Designing an antibody against a DUF497 family protein

The target is a putative conserved protein of the DUF497 family from Pseudomonadota: MVAPTLRKLLAAFTFCMHNKLMNIDFDPAKDAANREKHGVALSEAENMEWDTLWAFPDERKHYGEERMVGFAYIGLRLYCVVYTDRADARRVISLRKANTREMKRYAEA

The starting antibody Fv, numbered sequentially along each chain, is: VH: DVHLQESGPGLVKPSQSLSLTCYVTGYSVTDLNHLTWIRQFPGNKLEWMGYILLGGQTNYNPSLKNRISITRDTSKNQFFLKLNSVTAEDTASYYCAAGRDDEDEGRMYWGQGTTLTVSS VL: QIVLTQSPAIMSASPGEKVTLTCSASSTLSKYAFYWYQQKPGSSPKLWIYSSTNLASGVPARFSGSGSGTSYSLTISSLEAEDGASYFCHQNRNNTMTFGGGTKLEIK

In silico complex, binder last:
């Protein structure tokens, strides 16, 4: 009788605690590239509502460590973040505003 | 271009609820990143009341959280403010505002505002 | 809740003068989500500066913005009569929108 609701609540609690305790870091070279390509500083990921993150494995994963593609709000706009989790830090690889199609899909999830 | 127009009763008695409608034309509410209510008191102070995001999430000013509701009707291209248990301190000009999905988040389109007076 | 403080509430200056308006925050803000609005009587507020330093479309080059953390400024390098208005600082991160109390700039 463990309903999907109980599992979802436990996952949400764990996710919230994890994101609240994680440090955000990034490579300065990746930050410079991201500012040039997307007009967004990777440090903006510090303001992301990580407890609402909708994420899945990056299909373009290469090797070494699993990359994730996620969606969550920063302020009034949904963003797409590519990241990888390490021991006690979340390494942000790229950050951009979500497009309208992605925002609508997020709303439906 | 995005055009917003507030509509409401103008006068409400204390302890009653106020209800405002924002009519949106020139753009679909489904493509607006946020649908927002802001009021301006006598003396010029602006107060953010709350918004509903494109994804449907609402966020309210903590000072109003127990009294406020913001909703939308995408089929009518409208969104709404309800504020319960009003007092004279709720007398203000009320604005609806919204931001386009393809512009900077700080770029907002504002209605002309509607004055609401709470008086016996 | 973030509090934005603008002081004084009213400021007077003459055409040609350099004017600096300030806004302080109760906690560190994202400078990318910090804004200035200009409002003239009878009109709704208009975006004037976005991301703390970028001029909105149509804003004269005599305006500039600066700041980070808890302290932000709007500067008019040489005041013109048309610059008389109320100026509000604004932030839209931390799950809220917050406006400063405003500074009314009067032209002598």
């Amino acid at each position: 009788m463990v309903a999907p609701t109980l599992r979802k609540l436990l996952a949400a609690f764990t996710f919230c605690m994890h994101n609240k305790l994680m440090n955000i870091d990034f490579d300065p070279a990746k930050d410079a590239a991201n500012r040039e390509k997307h007009g967004v500083a990777l440090s903006e990921a510090e303001n992301m509502e990580w407890d609402t993150l909708w994420a899945f494995p990056d299909e373009r994963k290469h090797y070494g460590e699993e990359r994730m593609v996620g969606f969550a709000y920063i302020g009034l706009r949904l963003y797409c973040v590519v990241y990888t989790d390490r021991a006690d830090a979340r390494r942000v690889i790229s950050l951009r505003k979500a497009n309208t199609r992605e925002m609508k899909r997020y709303a439906e999830a | 271009d995005v055009h917003l127009q507030e509509s409401g009763p103008g006068l409400v008695k204390p302890s009653q609820s106020l209800s405002l409608t924002c009519y949106v034309t020139g753009y679909s509410v489904t493509d607006l990143n946020h649908l927002t209510w802001i009021r301006q008191f006598p003396g010029n102070k602006l107060e953010w009341m709350g918004y509903i995001l494109l994804g449907g999430q609402t966020n309210y000013n903590p000072s109003l959280k127990n009294r406020i509701s913001i909703t939308r009707d995408t089929s009518k291209n409208q969104f709404f403010l309800k504020l319960n248990s009003v007092t004279a301190e709720d007398t203000a000009s009320y604005y609806c505002a919204a931001g386009r999905d393809d512009e900077d988040e700080g770029r907002m389109y504002w209605g002309q505002g509607t004055t609401l007076t709470v008086s016996s | 809740q973030i509090v934005l403080t603008q002081s004084p509430a009213i400021m007077s200056a003459s055409p040609g003068e350099k004017v600096t308006l300030t806004c302080s925050a109760s906690s560190t803000l994202s400078k990318y989500a910090f804004y200035w609005y200009q409002q003239k009587p009878g009109s709704s507020p208009k975006l004037w500066i976005y991301s703390s330093t970028n001029l909105a479309s149509g804003v004269p080059a005599r305006f500039s913005g600066s700041g980070s953390g808890t302290s932000y400024s709007l500067t008019i390098s040489s005041l013109e009569a048309e610059d008389g208005a109320s100026y509000f600082c604004h932030q839209n991160r931390n799950n809220t929108m917050t406006f400063g109390g405003g500074t009314k700039l009067e032209i002598k």

All structures and binding outcomes here are computed predictions, and none has been measured.

Against the starting design, how does a mutant fare with heavy-chain D to F at position 31, L to D at 54 and D to G at 102, plus light-chain Y to G at 32? Far worse, by prediction. Heavy-chain D31 forms a salt bridge with target K104, L54 rests against target M103 and K104, and D102 only grazes target R77. Light-chain Y32 contacts target R35, A41 and E44. The mutant has no reliable placement, and no single swap can be blamed.

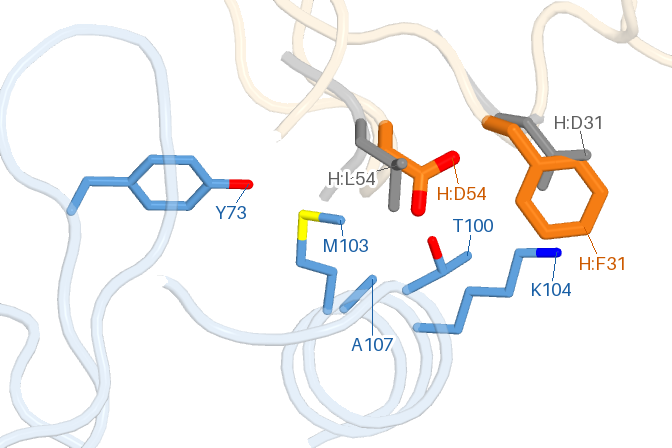
Heavy-chain D to F at 31 and L to D at 54 near target M103 and K104, with old side chains gray, new ones orange and target residues blue. In every panel, a dashed line is a polar contact in that particular model; some don't hold up in repeat predictions, and the text doesn't count them.

Would heavy-chain L to Q at position 53 make the binder better? Probably not; it looks far worse. This CDR-H2 leucine packs against target Y73 and L76. A polar amide likely suits that greasy patch poorly, and the predicted binding mode becomes uncertain.

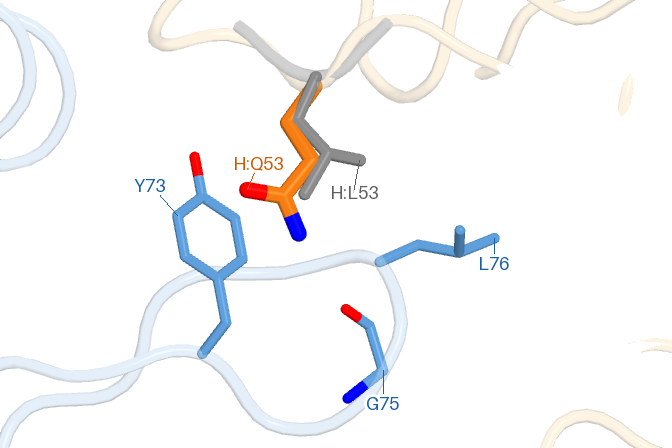
Heavy-chain L to Q at 53 beside target Y73, G75 and L76.

What would you expect light-chain N to F at position 95 to do to binding? Probably weaken it greatly. In CDR-L3, N95 hydrogen-bonds to target E49. Phenylalanine has no polar group to offer a carboxylate, which may be why no convincing complex emerges.

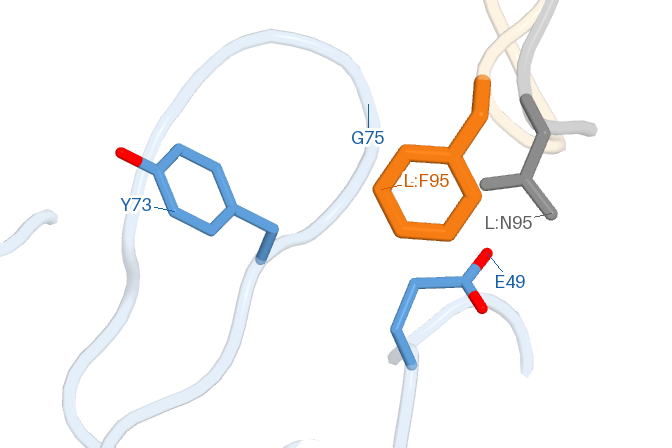
Light-chain N to F at 95 near target E49, Y73 and G75.

Does a mutant with heavy-chain T to A at position 30 and L to F at 53, plus light-chain N to D at 95 and M to F at 97, retain, exceed or fall short of the current lead's binding? It is predicted to fall far short. Heavy-chain T30 merely brushes target K104, but heavy-chain L53 and light-chain M97 both lie against target L76. Two larger rings could crowd that spot, while light-chain D95 brings acid toward target E49. With no dependable structure, these causes cannot be separated.

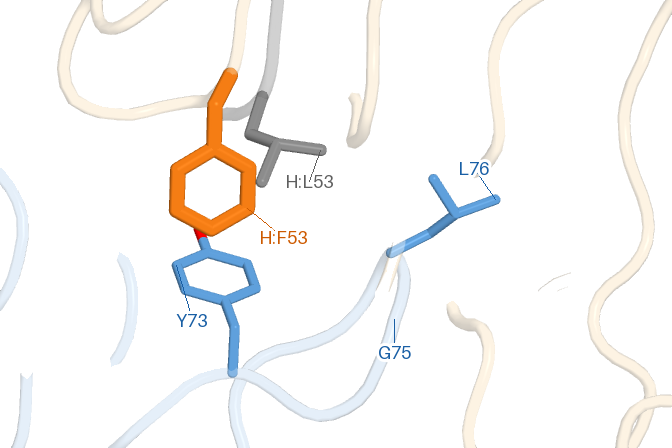
Heavy-chain L to F at 53 beside target Y73, G75 and L76.

Is heavy-chain L to W at position 53 better, worse or a tie? Far worse, as modelled. Tryptophan keeps the site hydrophobic, yet the antibody finds no clear seat. The space by target Y73 and L76 seems to demand a particular size or shape.

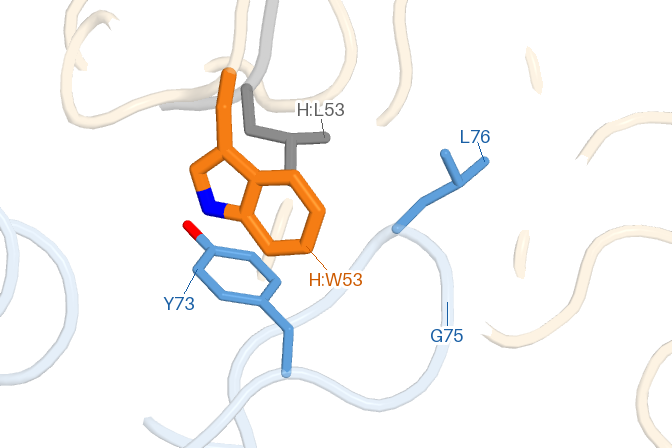
Heavy-chain L to W at 53 beside target Y73, G75 and L76.

Would light-chain N to D at position 95, on its own, improve the binder? Probably not; it looks worse. Aspartate is shaped like asparagine, but replaces the hydrogen-bond donor facing target E49 with a like charge. Repulsion is a plausible cause, though the mutant's placement is uncertain.

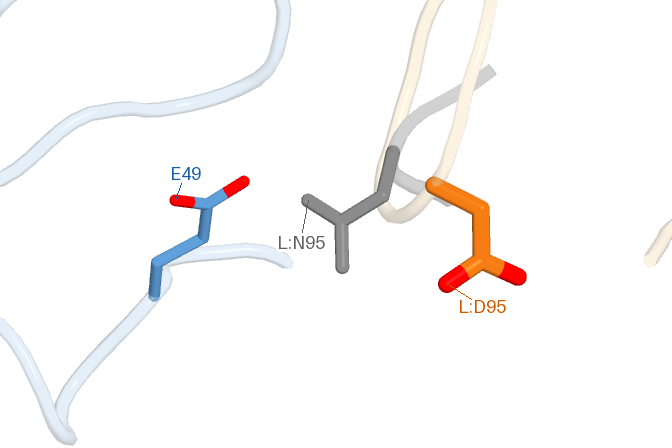
Light-chain N to D at 95 near target E49.

What should heavy-chain E to L at position 103 and light-chain N to R at 92 do to binding? Probably weaken it sharply. Heavy-chain E103 hydrogen-bonds to target R77 through its backbone, which leucine could also do, though its negative charge is lost. Light-chain N92 sits against target L76, where a long, charged arginine may fit badly. No trustworthy structure shows which matters.

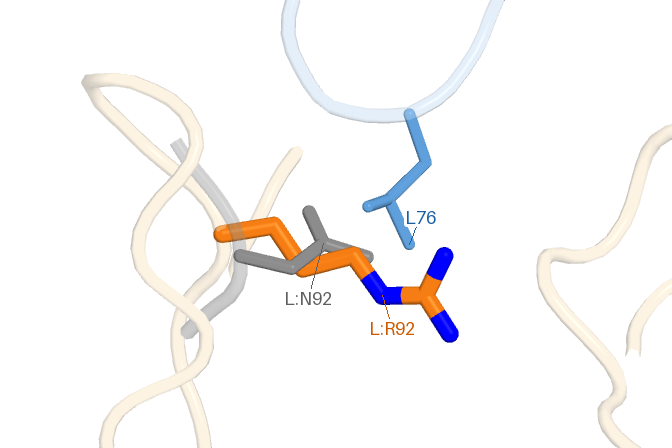
Light-chain N to R at 92 beside target L76.

Is binding retained with heavy-chain N to D at position 33, Y to G at 51 and Q to G at 57, plus light-chain R to F at 93? No, it is computed to fall far short. Heavy-chain N33 and Q57 make only glancing contacts, but Y51 covers target L76. Light-chain R93 pairs with target E44 and lies along I74 and G75. Removing both a ring and a salt bridge may explain why the complex is left unresolved.

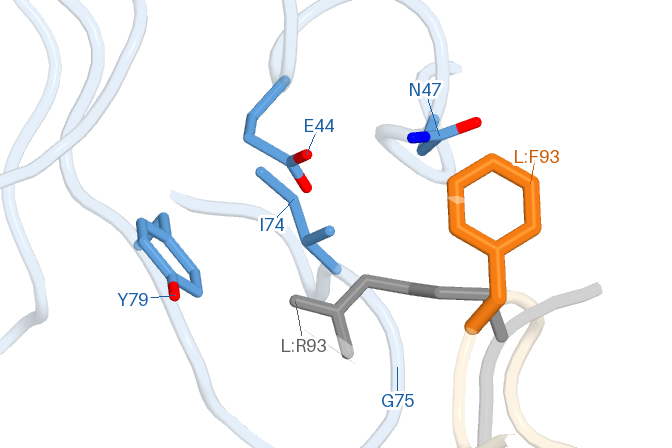
Light-chain R to F at 93 near target E44, N47, I74 and G75.

How would you tag heavy-chain Y to F at position 51: better, worse or tie? Far worse, in the prediction. Only a hydroxyl goes, and the ring could still pack on target L76, yet the binding mode is no longer clear. The contacts do not explain this.

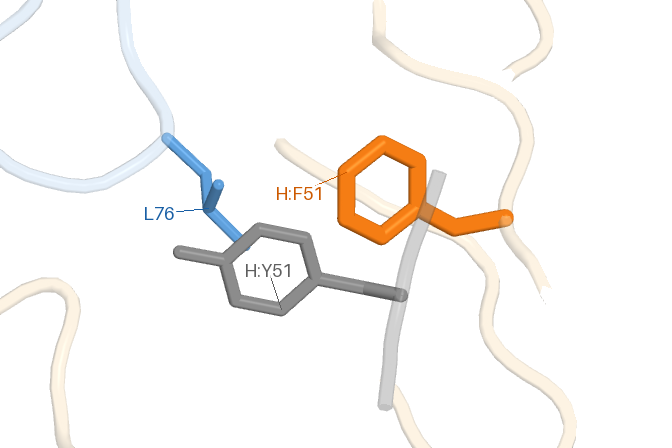
Heavy-chain Y to F at 51 beside target L76.

Would heavy-chain D to P at position 31 and L to V at 53, with light-chain Y to R at 32 and N to E at 92, help? Probably not; the mutant looks far worse and has no settled orientation. Proline cannot pair with target K104, and valine offers less surface to target Y73 and L76. The light chain loses its ring against target A41 and E44 and puts a charge by L76. Any of these could contribute.

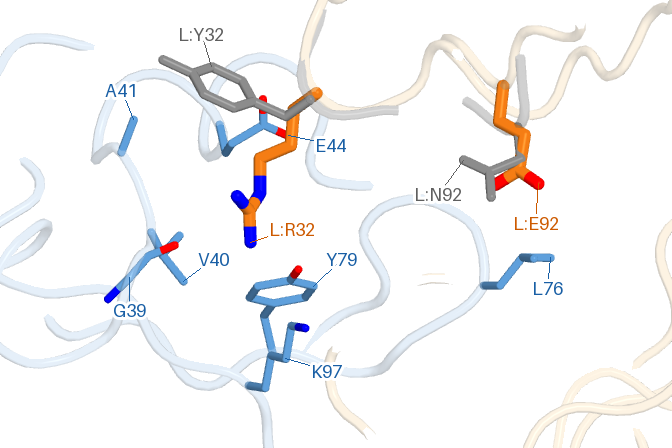
Light-chain Y to R at 32 and N to E at 92 near target A41, E44 and L76.

What do you expect from heavy-chain L to M at position 54 with light-chain N to R at 95? Probably stronger binding. Heavy-chain M54 keeps the packing on target M103 but loses that on K104. Where light-chain N95 hydrogen-bonded to target E49, arginine packs against it and forms salt bridges with both E49 and D51. Matching this acidic patch is an attractive explanation, although neither swap is tested alone. Both are kept in what is now the current lead.

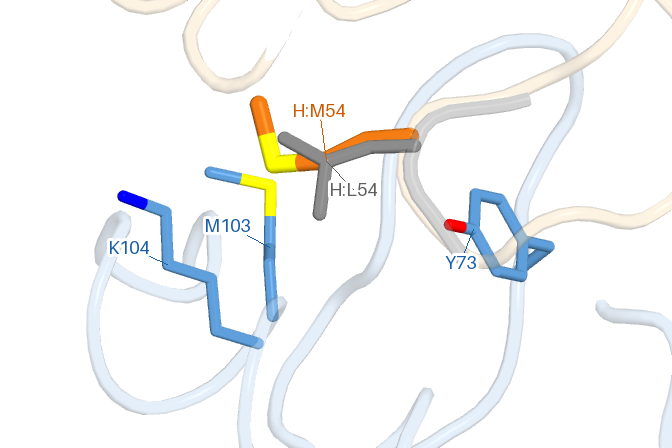
Heavy-chain L to M at 54 near target Y73, M103 and K104.

Where does a mutant with heavy-chain N to Q at position 33, E to D at 105 and M to A at 108, plus light-chain R to G at 95, stand against the current lead? Far short of it, by prediction, with no credible placement. Glycine gives up the salt bridges to target E49 and D51, and the shorter aspartate may not reach target R77 as heavy-chain E105 does. Heavy-chain N33 has only faint contacts and M108 no consistent ones, so the lost charge pairs are the likelier suspects.

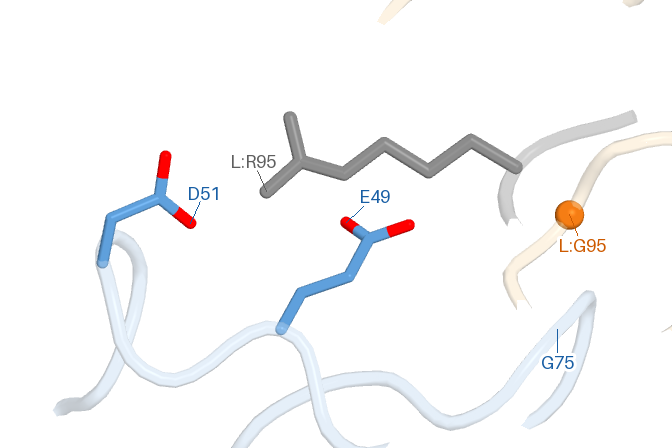
Light-chain R to G at 95 near target E49, D51 and G75.

Is heavy-chain G to N at position 55 better, worse or level? Better, as computed. The glycine hydrogen-bonds to target Y73 through its backbone, whereas asparagine packs against Y73 and A107. The side chain appears to fill unused space beside CDR-H2, and the swap joins the current lead.

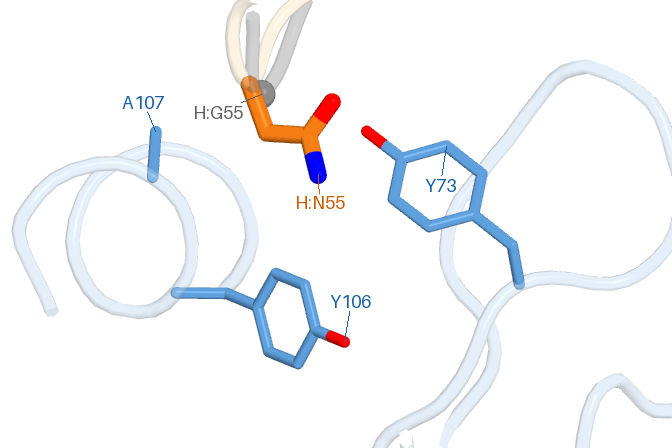
Heavy-chain G to N at 55 near target Y73, Y106 and A107.

Would heavy-chain L to I at position 53 make the binder better? Probably not; it looks far worse. The antibody shifts, and isoleucine meets target T52, Y73 and Y106, leaving L76. Heavy-chain N33 gains hydrogen bonds to target Y73 and the L76 backbone. However, heavy-chain Y51 loses target L76, N55 loses target Y73, and D101 loses its backbone bond to target R77. Since even an isomer fares badly, leucine's exact shape seems to matter.

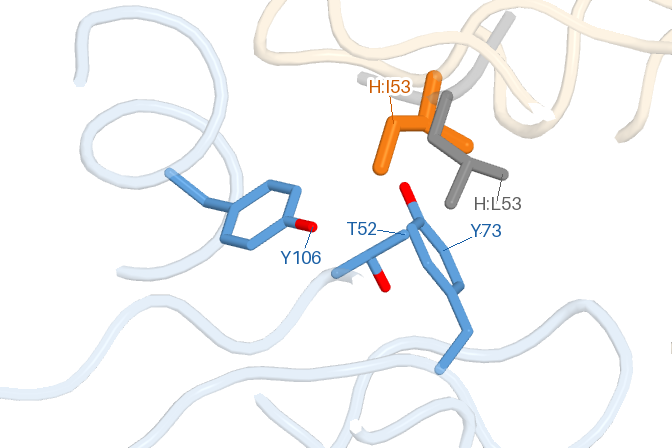
Heavy-chain L to I at 53 near target T52, Y73 and Y106, with the old binder laid onto the new pose.

What might heavy-chain D to M at position 31, N to Q at 33 and G to L at 106, plus light-chain A to Q at 33, do to binding? Probably strengthen it. Heavy-chain M31 trades the salt bridge to target K104 for packing on M103 and K104. Heavy-chain Q33 goes beyond asparagine's faint contacts to pack on and hydrogen-bond with target Y73. Heavy-chain L106 covers target L76 and R77, where glycine had no steady contact, while light-chain Q33 only skims target N47 and G75.

The antibody also shifts. Heavy-chain H34 gains target Y73, M54 moves from target M103 to Y106 and A107, and Y51 and L53 leave target L76. The new packing may outweigh these losses, but credit belongs to the group, particularly as heavy-chain Q33 also appears in an earlier, much worse mutant. All four swaps are kept.

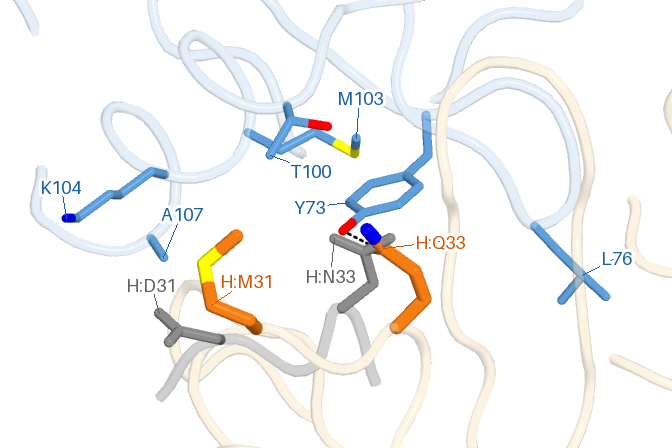
Heavy-chain D to M at 31 and N to Q at 33 near target Y73, M103 and K104, with the old binder laid onto the new pose.

This mutant is the best overall, with a confidently modelled interface and a predicted result far better than the start: VH: DVHLQESGPGLVKPSQSLSLTCYVTGYSVTMLQHLTWIRQFPGNKLEWMGYILMNGQTNYNPSLKNRISITRDTSKNQFFLKLNSVTAEDTASYYCAAGRDDEDELRMYWGQGTTLTVSS VL: QIVLTQSPAIMSASPGEKVTLTCSASSTLSKYQFYWYQQKPGSSPKLWIYSSTNLASGVPARFSGSGSGTSYSLTISSLEAEDGASYFCHQNRNRTMTFGGGTKLEIK

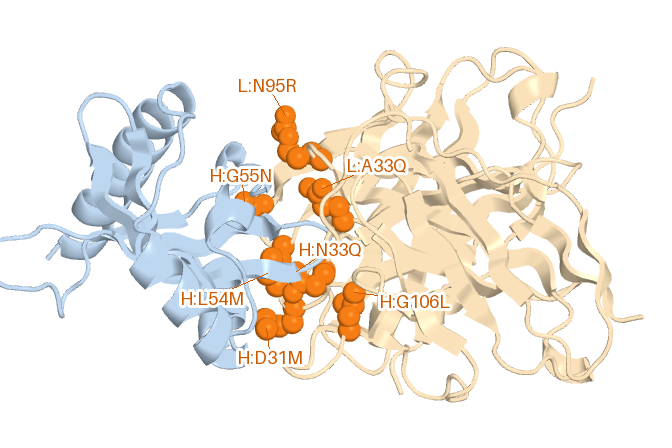
The final complex, with the target pale blue, the binder pale orange and side chains that differ from the start as orange spheres.

What does this target want from a binder? The predictions favor close packing around target Y73 and L76. Heavy-chain Q33, H34 and L53 meet Y73, while heavy-chain H34 and L106 and light-chain Y35 and N92 cover L76. Along the target's last helix, they favor flexible hydrophobic side chains at heavy-chain 31 and 54, and a small amide at 55, which ends up hydrogen-bonding to target Y106.

Around that core, they favor complementary charges and hydrogen bonds. Light-chain R95 faces target E49 and D51, and light-chain S30, Y32 and R93 engage the region of target E44 and N47. In the heavy chain, acidic D101 pairs with target R77 and K97, and E103 hydrogen-bonds to target R77 and T100.

The predictions argue against polar, aromatic or beta-branched replacements for heavy-chain L53, removing the hydroxyl of heavy-chain Y51, and an acid or a nonpolar ring at light-chain 95. Putting a charge at light-chain 92 or replacing light-chain Y32 also looks risky, though those swaps are only tried alongside others.